# Side-chain swaps in a nanobody against a cupin domain-containing protein

Target, a cupin domain-containing protein from Eubacteriales: MNTVNMRLIPITPFKDSRGSLKKILKKSNMSKDLNIDEAYVLYSEKGAIRGNHYHKETTEYFCVLKGSIKFAMKGFGKEYIEEISIHEGDNIVIEVPPLTAHAIINEEDEKAIVLVLSTREYDENSTDTYKEVLY

Starting nanobody, numbered sequentially along its chain: DVQLVESGGGLVQAGGSLGLSCAASGTSYKWFLMGWYRQAPGKQREMVATSTNQGDTDYADSAKGRFTISRDNAKNTVYLQMNSLKPEDTAVYYCNYLAFRKDKRNKSYWGQGTQVTVSS

Predicted structure:
């Protein structure tokens, strides 16, 4: 049915008179035996395209904190590109496993803010990043 | 358009159980989330449980341990098993289908609702 191995993980904000809290990622929602080694925030301007790559060993988790992002994805060796748009209020974390090419696109006027959690710390001298242009 | 048909509501005594089902028909989406929301008189509609088309789930705190959401992908149907029911679970229960789209904001479809009444 799905041509890519990504997962959508639903989350529910806790709300009260003080505001709201989102538990972005719990160990119980992660694929087995993974650890988060790096977290960062992506500030995506109108028209920005990030990614256009896949990883051989790294799993990444994406959560749109503000604005909207189009995710383009393709499984390794597959022919078709899947695309979906996620908005801050959708309350979804996207798990992108290894061998899933992905691009992260802001086509809206509003700047987007995306939290990214990665199972591998980035090292520019020993990357797990392989270019594959989707978008 | 997605059309939703809920069933399974009714009257039940406190401590009892009730199963709800919701069948989705019409437009097909590859990426979607279905769930159950409820609205008691004078209150805002609140999430009870959700499930993605891949089976990942989430629950409101009030439902954890008592309610179970499940799916039949072949029938495009979601179920809510409600156990240990309390009078405060009395509400109209609505099925929701949230479709993730390529070039547009998501699209939410709602059922007409089914009444669940829990007597003391």

All structures and binding effects described here were computed, not measured.

## Thr52Asn/Phe100Val/Lys104Tyr

In the starting binder, Thr52 of CDR2 rested on target Leu8 and Pro10. In CDR3, Phe100 lay against target Leu8, Ile84, Ile86, Asp90 and Ile92, while Lys104 only grazed Ser85 and His87. Swapping all three was predicted to weaken binding greatly.

Asn52 made only marginal contact, Val100 reached just target Leu8 and Ile84, and Tyr104 stayed peripheral. A few contacts appeared elsewhere, but hydrogen bonds to the target backbone at Leu8 and Thr12 disappeared. Those losses and the thinner packing probably contributed. The starting nanobody remained the working design.

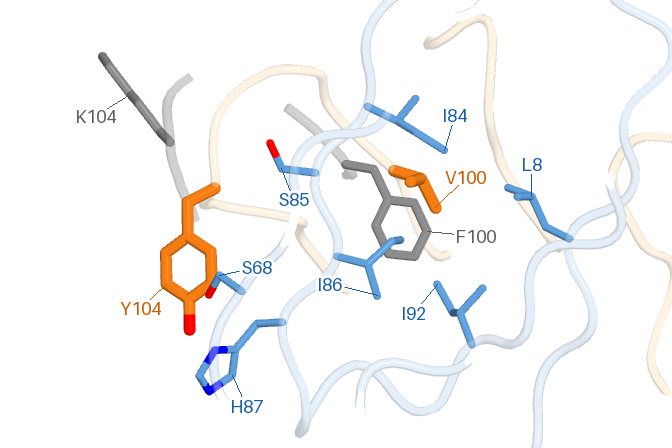
Phe100Val and Lys104Tyr near target Leu8, Ile84 and His87, with old side chains gray, new ones orange and target residues blue. In every panel, a dashed line is a polar contact in that particular model; the description keeps to bonds found in a majority of the models.

## Gln54Glu/Lys102Asn

Binder Gln54 hydrogen-bonded to the target backbone at Met6 and Leu8 and leaned on Arg7. Binder Lys102 touched target Glu83 and bonded through its own backbone to Ser85. The predicted effect was strongly negative.

No reliable pose emerged. Glutamate cannot donate hydrogen bonds as glutamine does, which may have mattered, although neither swap was tested alone.

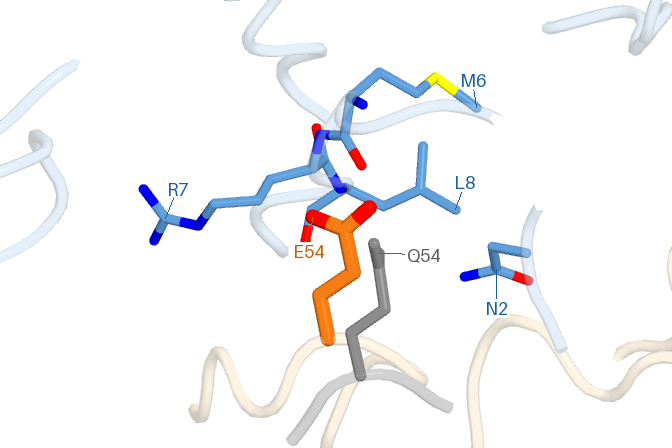
Gln54Glu overlaid on the earlier pose, near target Met6, Arg7 and Leu8.

## Thr57Ile/Phe100Tyr

This candidate replaced binder Thr57, which brushed target Pro10, and added a hydroxyl to the Phe100 ring among the target's leucine and isoleucines. It was predicted to bind far worse.

The binder could not be placed with confidence. One possible cause was the cost of burying a polar group in a mostly hydrophobic patch.

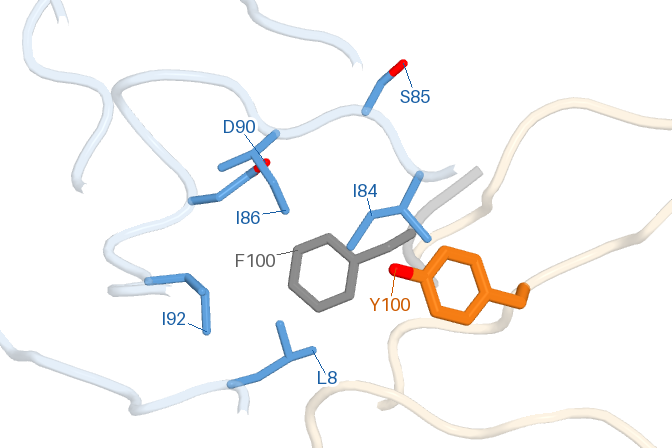
Phe100Tyr overlaid on the earlier pose, near target Leu8, Ile84, Ile86 and Ile92.

## Thr52Glu/Phe100Tyr

The same ring swap was paired with an acid in place of binder Thr52, the neighbour of target Leu8 and Pro10. The combination was expected to hurt severely.

Again there was no dependable pose. Tyr100 was common to both candidates and thus a suspect, but a charge beside leucine and proline could also have been costly.

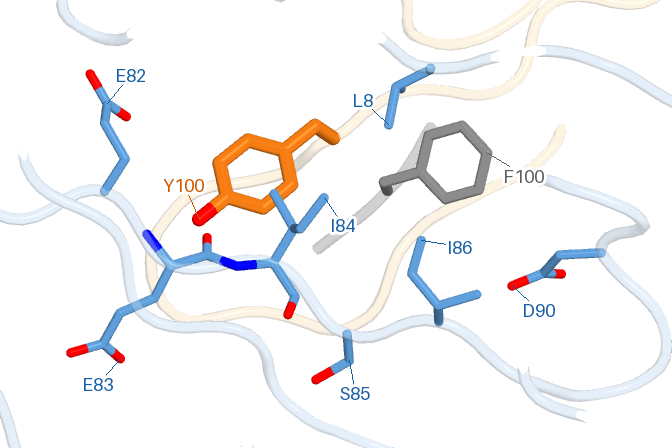
Phe100Tyr superimposed on the earlier pose, with target Leu8, Ile84 and Asp90.

## Leu33Ile/Asn106Tyr

Binder Leu33 in CDR1 lightly touched target Pro10 and Ile92, and Asn106 in CDR3 hydrogen-bonded to target Asp90. Predicted binding weakened sharply with these swaps.

The pose was too uncertain to reveal new contacts. A bulky tyrosine may have been unable to reproduce the compact amide's bond.

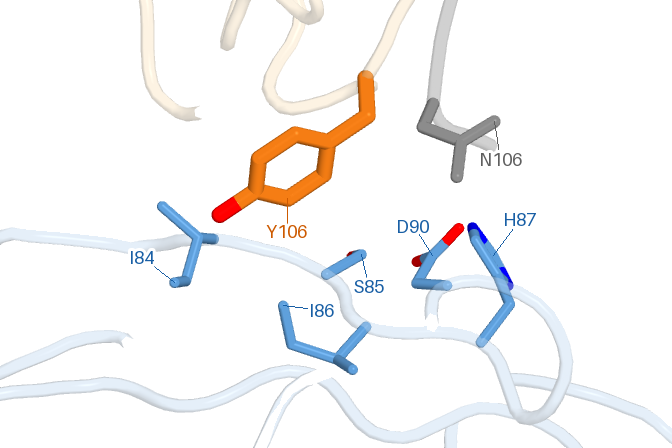
Asn106Tyr overlaid on the earlier pose, near target Ser85, His87 and Asp90.

## Asp103Glu/Arg105Ser/Asn106Ala

Binder Asp103 formed a salt bridge with target Lys70, close to the like-charged Glu83 and Glu107. Binder Arg105 hydrogen-bonded to target Ser68 and His87, and Asn106 to target Asp90. The candidate was predicted to bind much worse.

It gave no trustworthy pose. Shortening two polar side chains together plausibly stripped CDR3 of several hydrogen bonds.

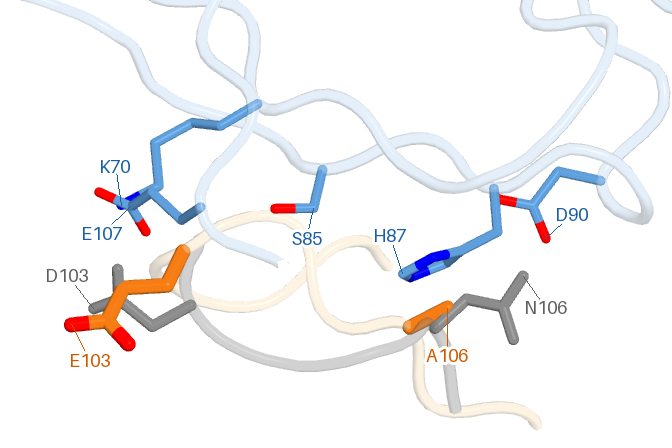
Asp103Glu and Asn106Ala overlaid on the earlier pose, near target Lys70 and Asp90.

## Thr52Ser/Asp58Ser/Arg105Trp

Binder Asp58 lay along target Pro10 and Ile11 and hydrogen-bonded to both the backbone and side chain of Thr12. It was swapped together with Thr52, beside target Leu8 and Pro10, and Arg105, beside target Ser68 and His87. The predicted effect was large and negative.

With no credible pose, the cause remained open, though serine may have been too short to reach target Thr12. The working design was still the starting sequence.

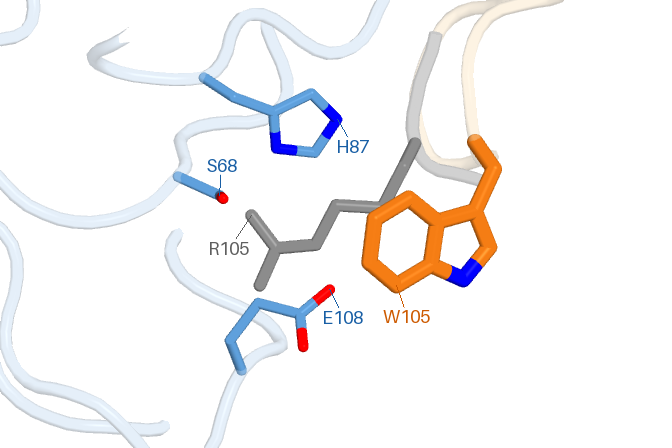
Arg105Trp overlaid on the earlier pose, near target Ser68, His87 and Glu108.

## Asp58Gln/Phe100Leu

Here a neutral amide replaced binder Asp58, the partner of target Thr12, and leucine replaced Phe100 on the hydrophobic patch around target Ile84 and Ile92. The pair was predicted to strengthen binding and entered the working design.

The pose shifted. Gln58 bonded to the backbone of target Pro10, and Leu100 touched only Ile92. Binder Phe32 settled onto target Leu8 and Ile92, and Leu33 onto target Pro10, while binder Lys30 lost its salt bridge to target Glu82 and Trp31 left target Met6 and Leu8. The smaller leucine may have allowed a better overall fit, but neither swap could be credited alone.

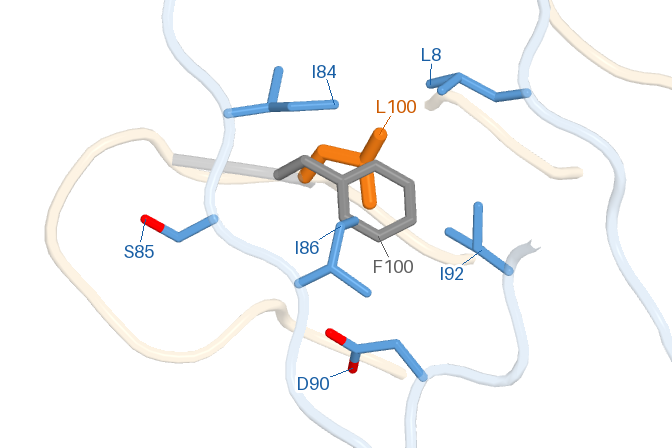
Phe100Leu with target Leu8, Ile84, Ile86 and Ile92.

## Thr50Leu/Gln58Asp

Binder Thr50 had no lasting target contact, and Gln58, now returned to aspartate, had held the backbone of target Pro10. These swaps were expected to help and were carried forward.

In another shift of pose, Leu50 covered target Pro10, a good nonpolar match. Asp58 regained its bonds to target Thr12 and added a salt bridge to Lys26. Binder Lys30 rejoined target Glu82, although the recent Phe32 contacts were lost. The gain probably combined new packing with restored polar anchors.

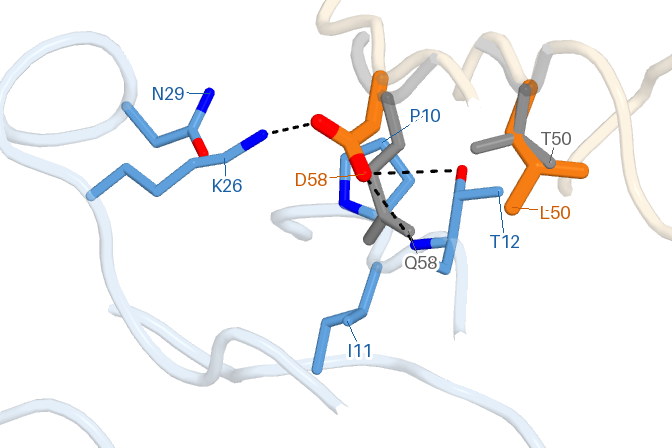
Gln58Asp and Thr50Leu near target Pro10, Thr12 and Lys26, with the old binder overlaid on the new pose.

## Gln54Thr/Arg101Phe

Binder Gln54 bonded to the backbone of target Met6 and Leu8, while Arg101 paired backbone to backbone with target Ser85. Predicted binding was essentially unchanged, so neither swap was kept.

Thr54 still bonded to target Leu8 and nestled against it and Arg7. Phe101 preserved the link to target Ser85, which needs no particular side chain. Both replacements apparently did much the same job as the originals.

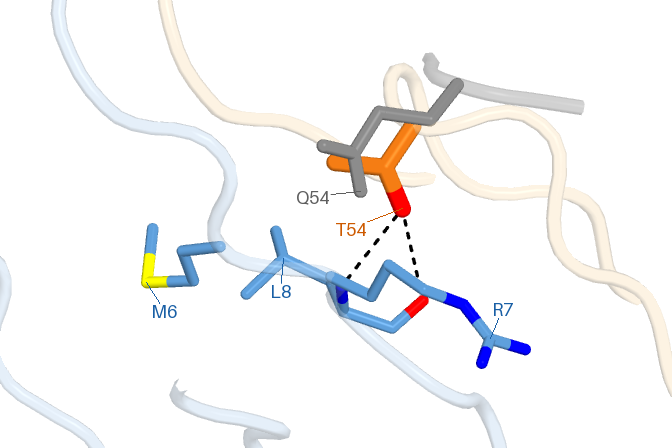
Gln54Thr with target Met6, Arg7 and Leu8.

## Leu33Ile/Leu100Phe/Lys102Ala

Binder Leu33 and Leu100 both touched target Ile92, with Leu100 also reaching target Leu8. Lys102 contacted target Glu83 and Ser85. This candidate was predicted to bind worse and was set aside.

Phe100 recovered its broad contacts and Ala102 kept those of lysine. However, Ile33 nearly lost target Ile92, Leu50 left target Pro10, and Asp58 lost its bridge to target Lys26. Wider packing at one position seemed to come at the expense of fit elsewhere.

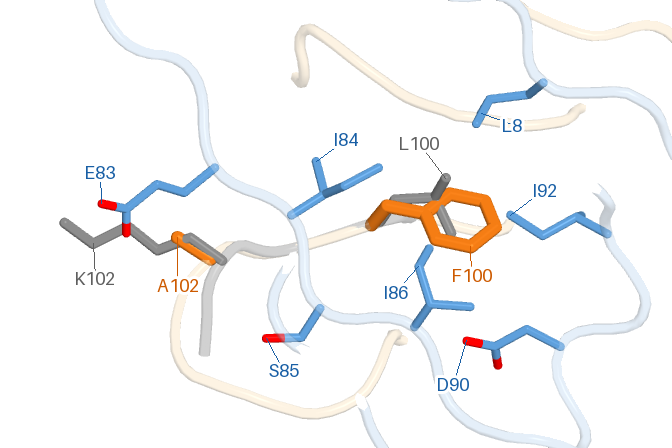
Leu100Phe and Lys102Ala with target Leu8, Glu83, Ser85 and Ile92.

## Leu33Phe/Leu98Tyr/Asn106Glu

Binder Leu33 sat against target Ile92, and Leu98 against target Asp90. Asn106 hydrogen-bonded to that same aspartate and to the backbone of target Ser85. The swaps were expected to hurt badly.

No convincing pose was found. Glu106 would probably repel target Asp90, and two added rings may have crowded the interface.

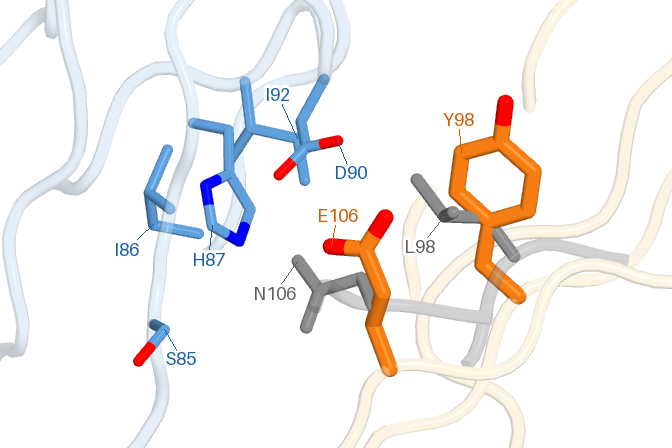
Asn106Glu and Leu98Tyr overlaid on the earlier pose, near target Ser85, Asp90 and Ile92.

## Thr52Ser/Gln54Thr/Lys102Ala

Three binder residues were made smaller: Thr52 on target Leu8 and Pro10, Gln54 on the backbone of target Met6 and Leu8, and Lys102 on target Glu83 and Ser85. The predicted effect was positive, and this became the working design.

Ser52 and Thr54 both hydrogen-bonded to the backbone of target Leu8, and binder Asp56 gained packing against target Leu8 and Ile9. Ala102 retained lysine's contacts. Small hydroxyl side chains may have let CDR2 sit closer to the target strand, though no single swap was isolated.

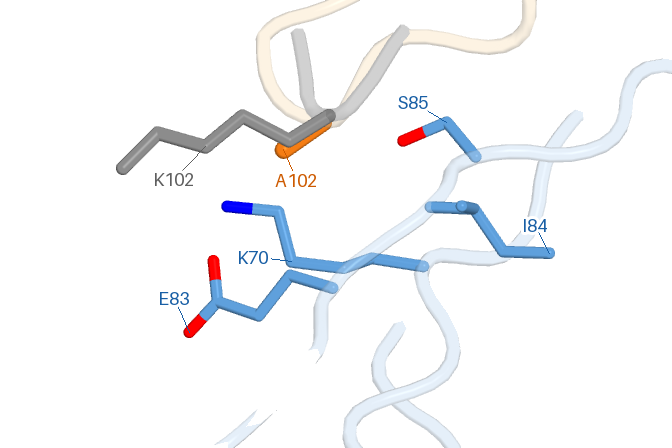
Lys102Ala with target Lys70, Glu83, Ile84 and Ser85.

## Thr54Val/Lys104Leu

Binder Thr54 touched target Arg7 and bonded to the Leu8 backbone, whereas Lys104 merely skimmed target His87. Making both nonpolar was predicted to weaken binding greatly.

Neither new residue held a stable contact. Valine resembles threonine in shape but lacks its hydroxyl, so the missing hydrogen bond was the likeliest cause, although Leu104 could have contributed.

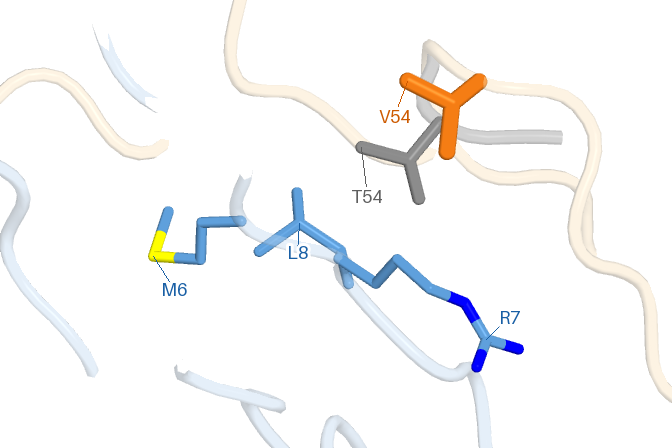
Thr54Val with target Met6, Arg7 and Leu8.

## Leu100Phe/Asp103Asn/Asn106Phe

Binder Leu100 now lay on target Leu8, Ile84 and Ile92, Asp103 scarcely reached target Lys70, and Asn106 bridged target Ser85 and Asp90. The candidate was predicted to bind far worse.

Its pose could not be determined reliably. The Phe106 side chain could not replace asparagine's hydrogen bonds, which may explain part of the loss.

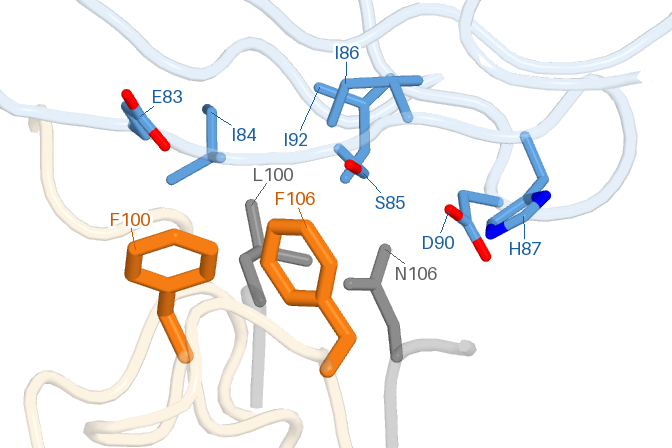
Asn106Phe and Leu100Phe overlaid on the earlier pose, near target Ser85, Asp90 and Ile92.

## Thr54Ile/Asn106Arg

These swaps replaced two hydrogen-bonding binder residues, Thr54 at target Leu8 and Asn106 at target Ser85 and Asp90. Together they were expected to hurt.

Arg106 kept the bond to target Ser85, engaged His87 and formed a salt bridge with Asp90. Ile54, however, only grazed target Arg7, and binder Ser52 also lost its bond to target Leu8. The loosening of CDR2 probably outweighed whatever arginine offered.

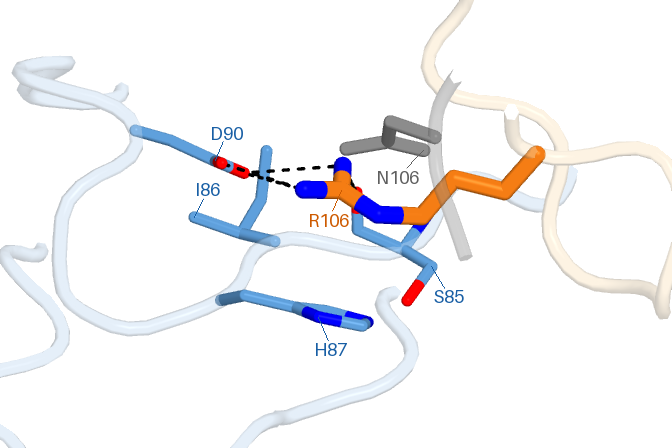
Asn106Arg with target Ser85, His87 and Asp90.

## Asp56His/Arg105Thr

Binder Asp56 formed a salt bridge with target Arg7 and rested on Leu8 and Ile9, while Arg105 had only faint contact with target His87. The predicted effect was negative, leaving the working design unchanged.

His56 lay against target Arg7 and Ile9 without a salt bridge, and Thr105 had no steady partner. Losing the charge pair was the most plausible cost.

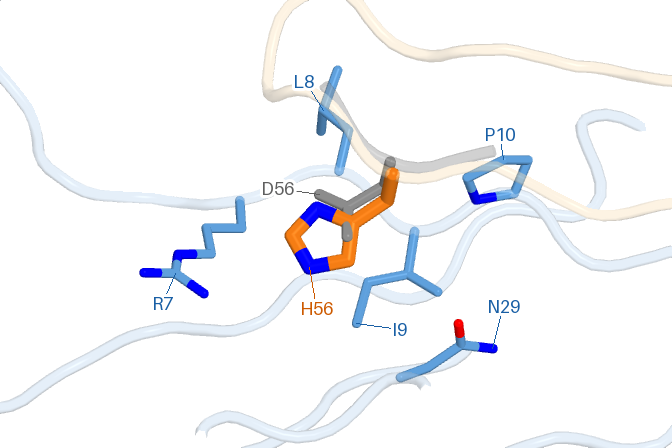
Asp56His with target Arg7, Leu8 and Ile9.

## Thr50Leu/Thr52Ser/Gln54Thr/Phe100Leu/Lys102Ala

The best design overall carried these five swaps and was predicted to bind far better than the starting nanobody, with a confidently modelled interface.

Final sequence: DVQLVESGGGLVQAGGSLGLSCAASGTSYKWFLMGWYRQAPGKQREMVALSSNTGDTDYADSAKGRFTISRDNAKNTVYLQMNSLKPEDTAVYYCNYLALRADKRNKSYWGQGTQVTVSS

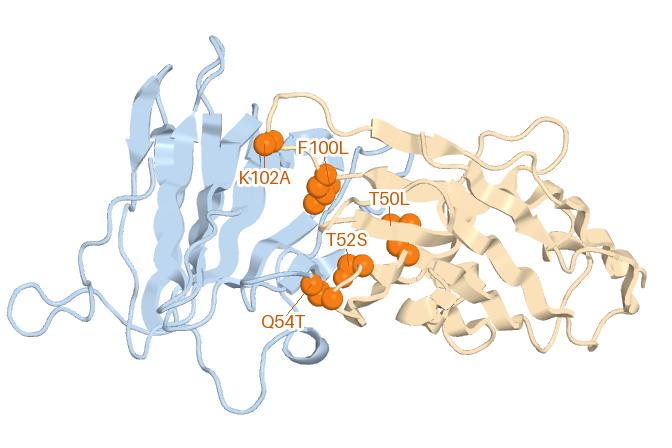
The final complex, with the target pale blue, the binder pale orange and side chains that differ from the start as orange spheres.

## What the target wants from a binder

Along target residues 7 to 12, the predictions favored a CDR2 with small hydrogen-bond donors, Ser52 and Thr54, facing the backbone of target Leu8. Around them, binder Leu50 covered target Pro10, Asp56 paired with target Arg7, and Asp58 held target Thr12.

On the hydrophobic surface of target Leu8, Ile84 and Ile92, the favored design placed Trp31, Leu33 and Leu100, with binder Lys30 bridging to target Glu82. Positions 30 and 31 were never varied. Binder positions 101 and 102 held target Ser85 through their backbones and appeared more tolerant, with alanine sufficient at 102. Position 106 suited a hydrogen-bond donor such as asparagine, facing target Ser85 and Asp90.

The predictions disfavored candidates with nonpolar or acidic residues at binder position 54, histidine at 56, tyrosine or valine at 100, or aromatic residues, glutamate or alanine at 106. Because the swaps always came in groups, these preferences remain inferences.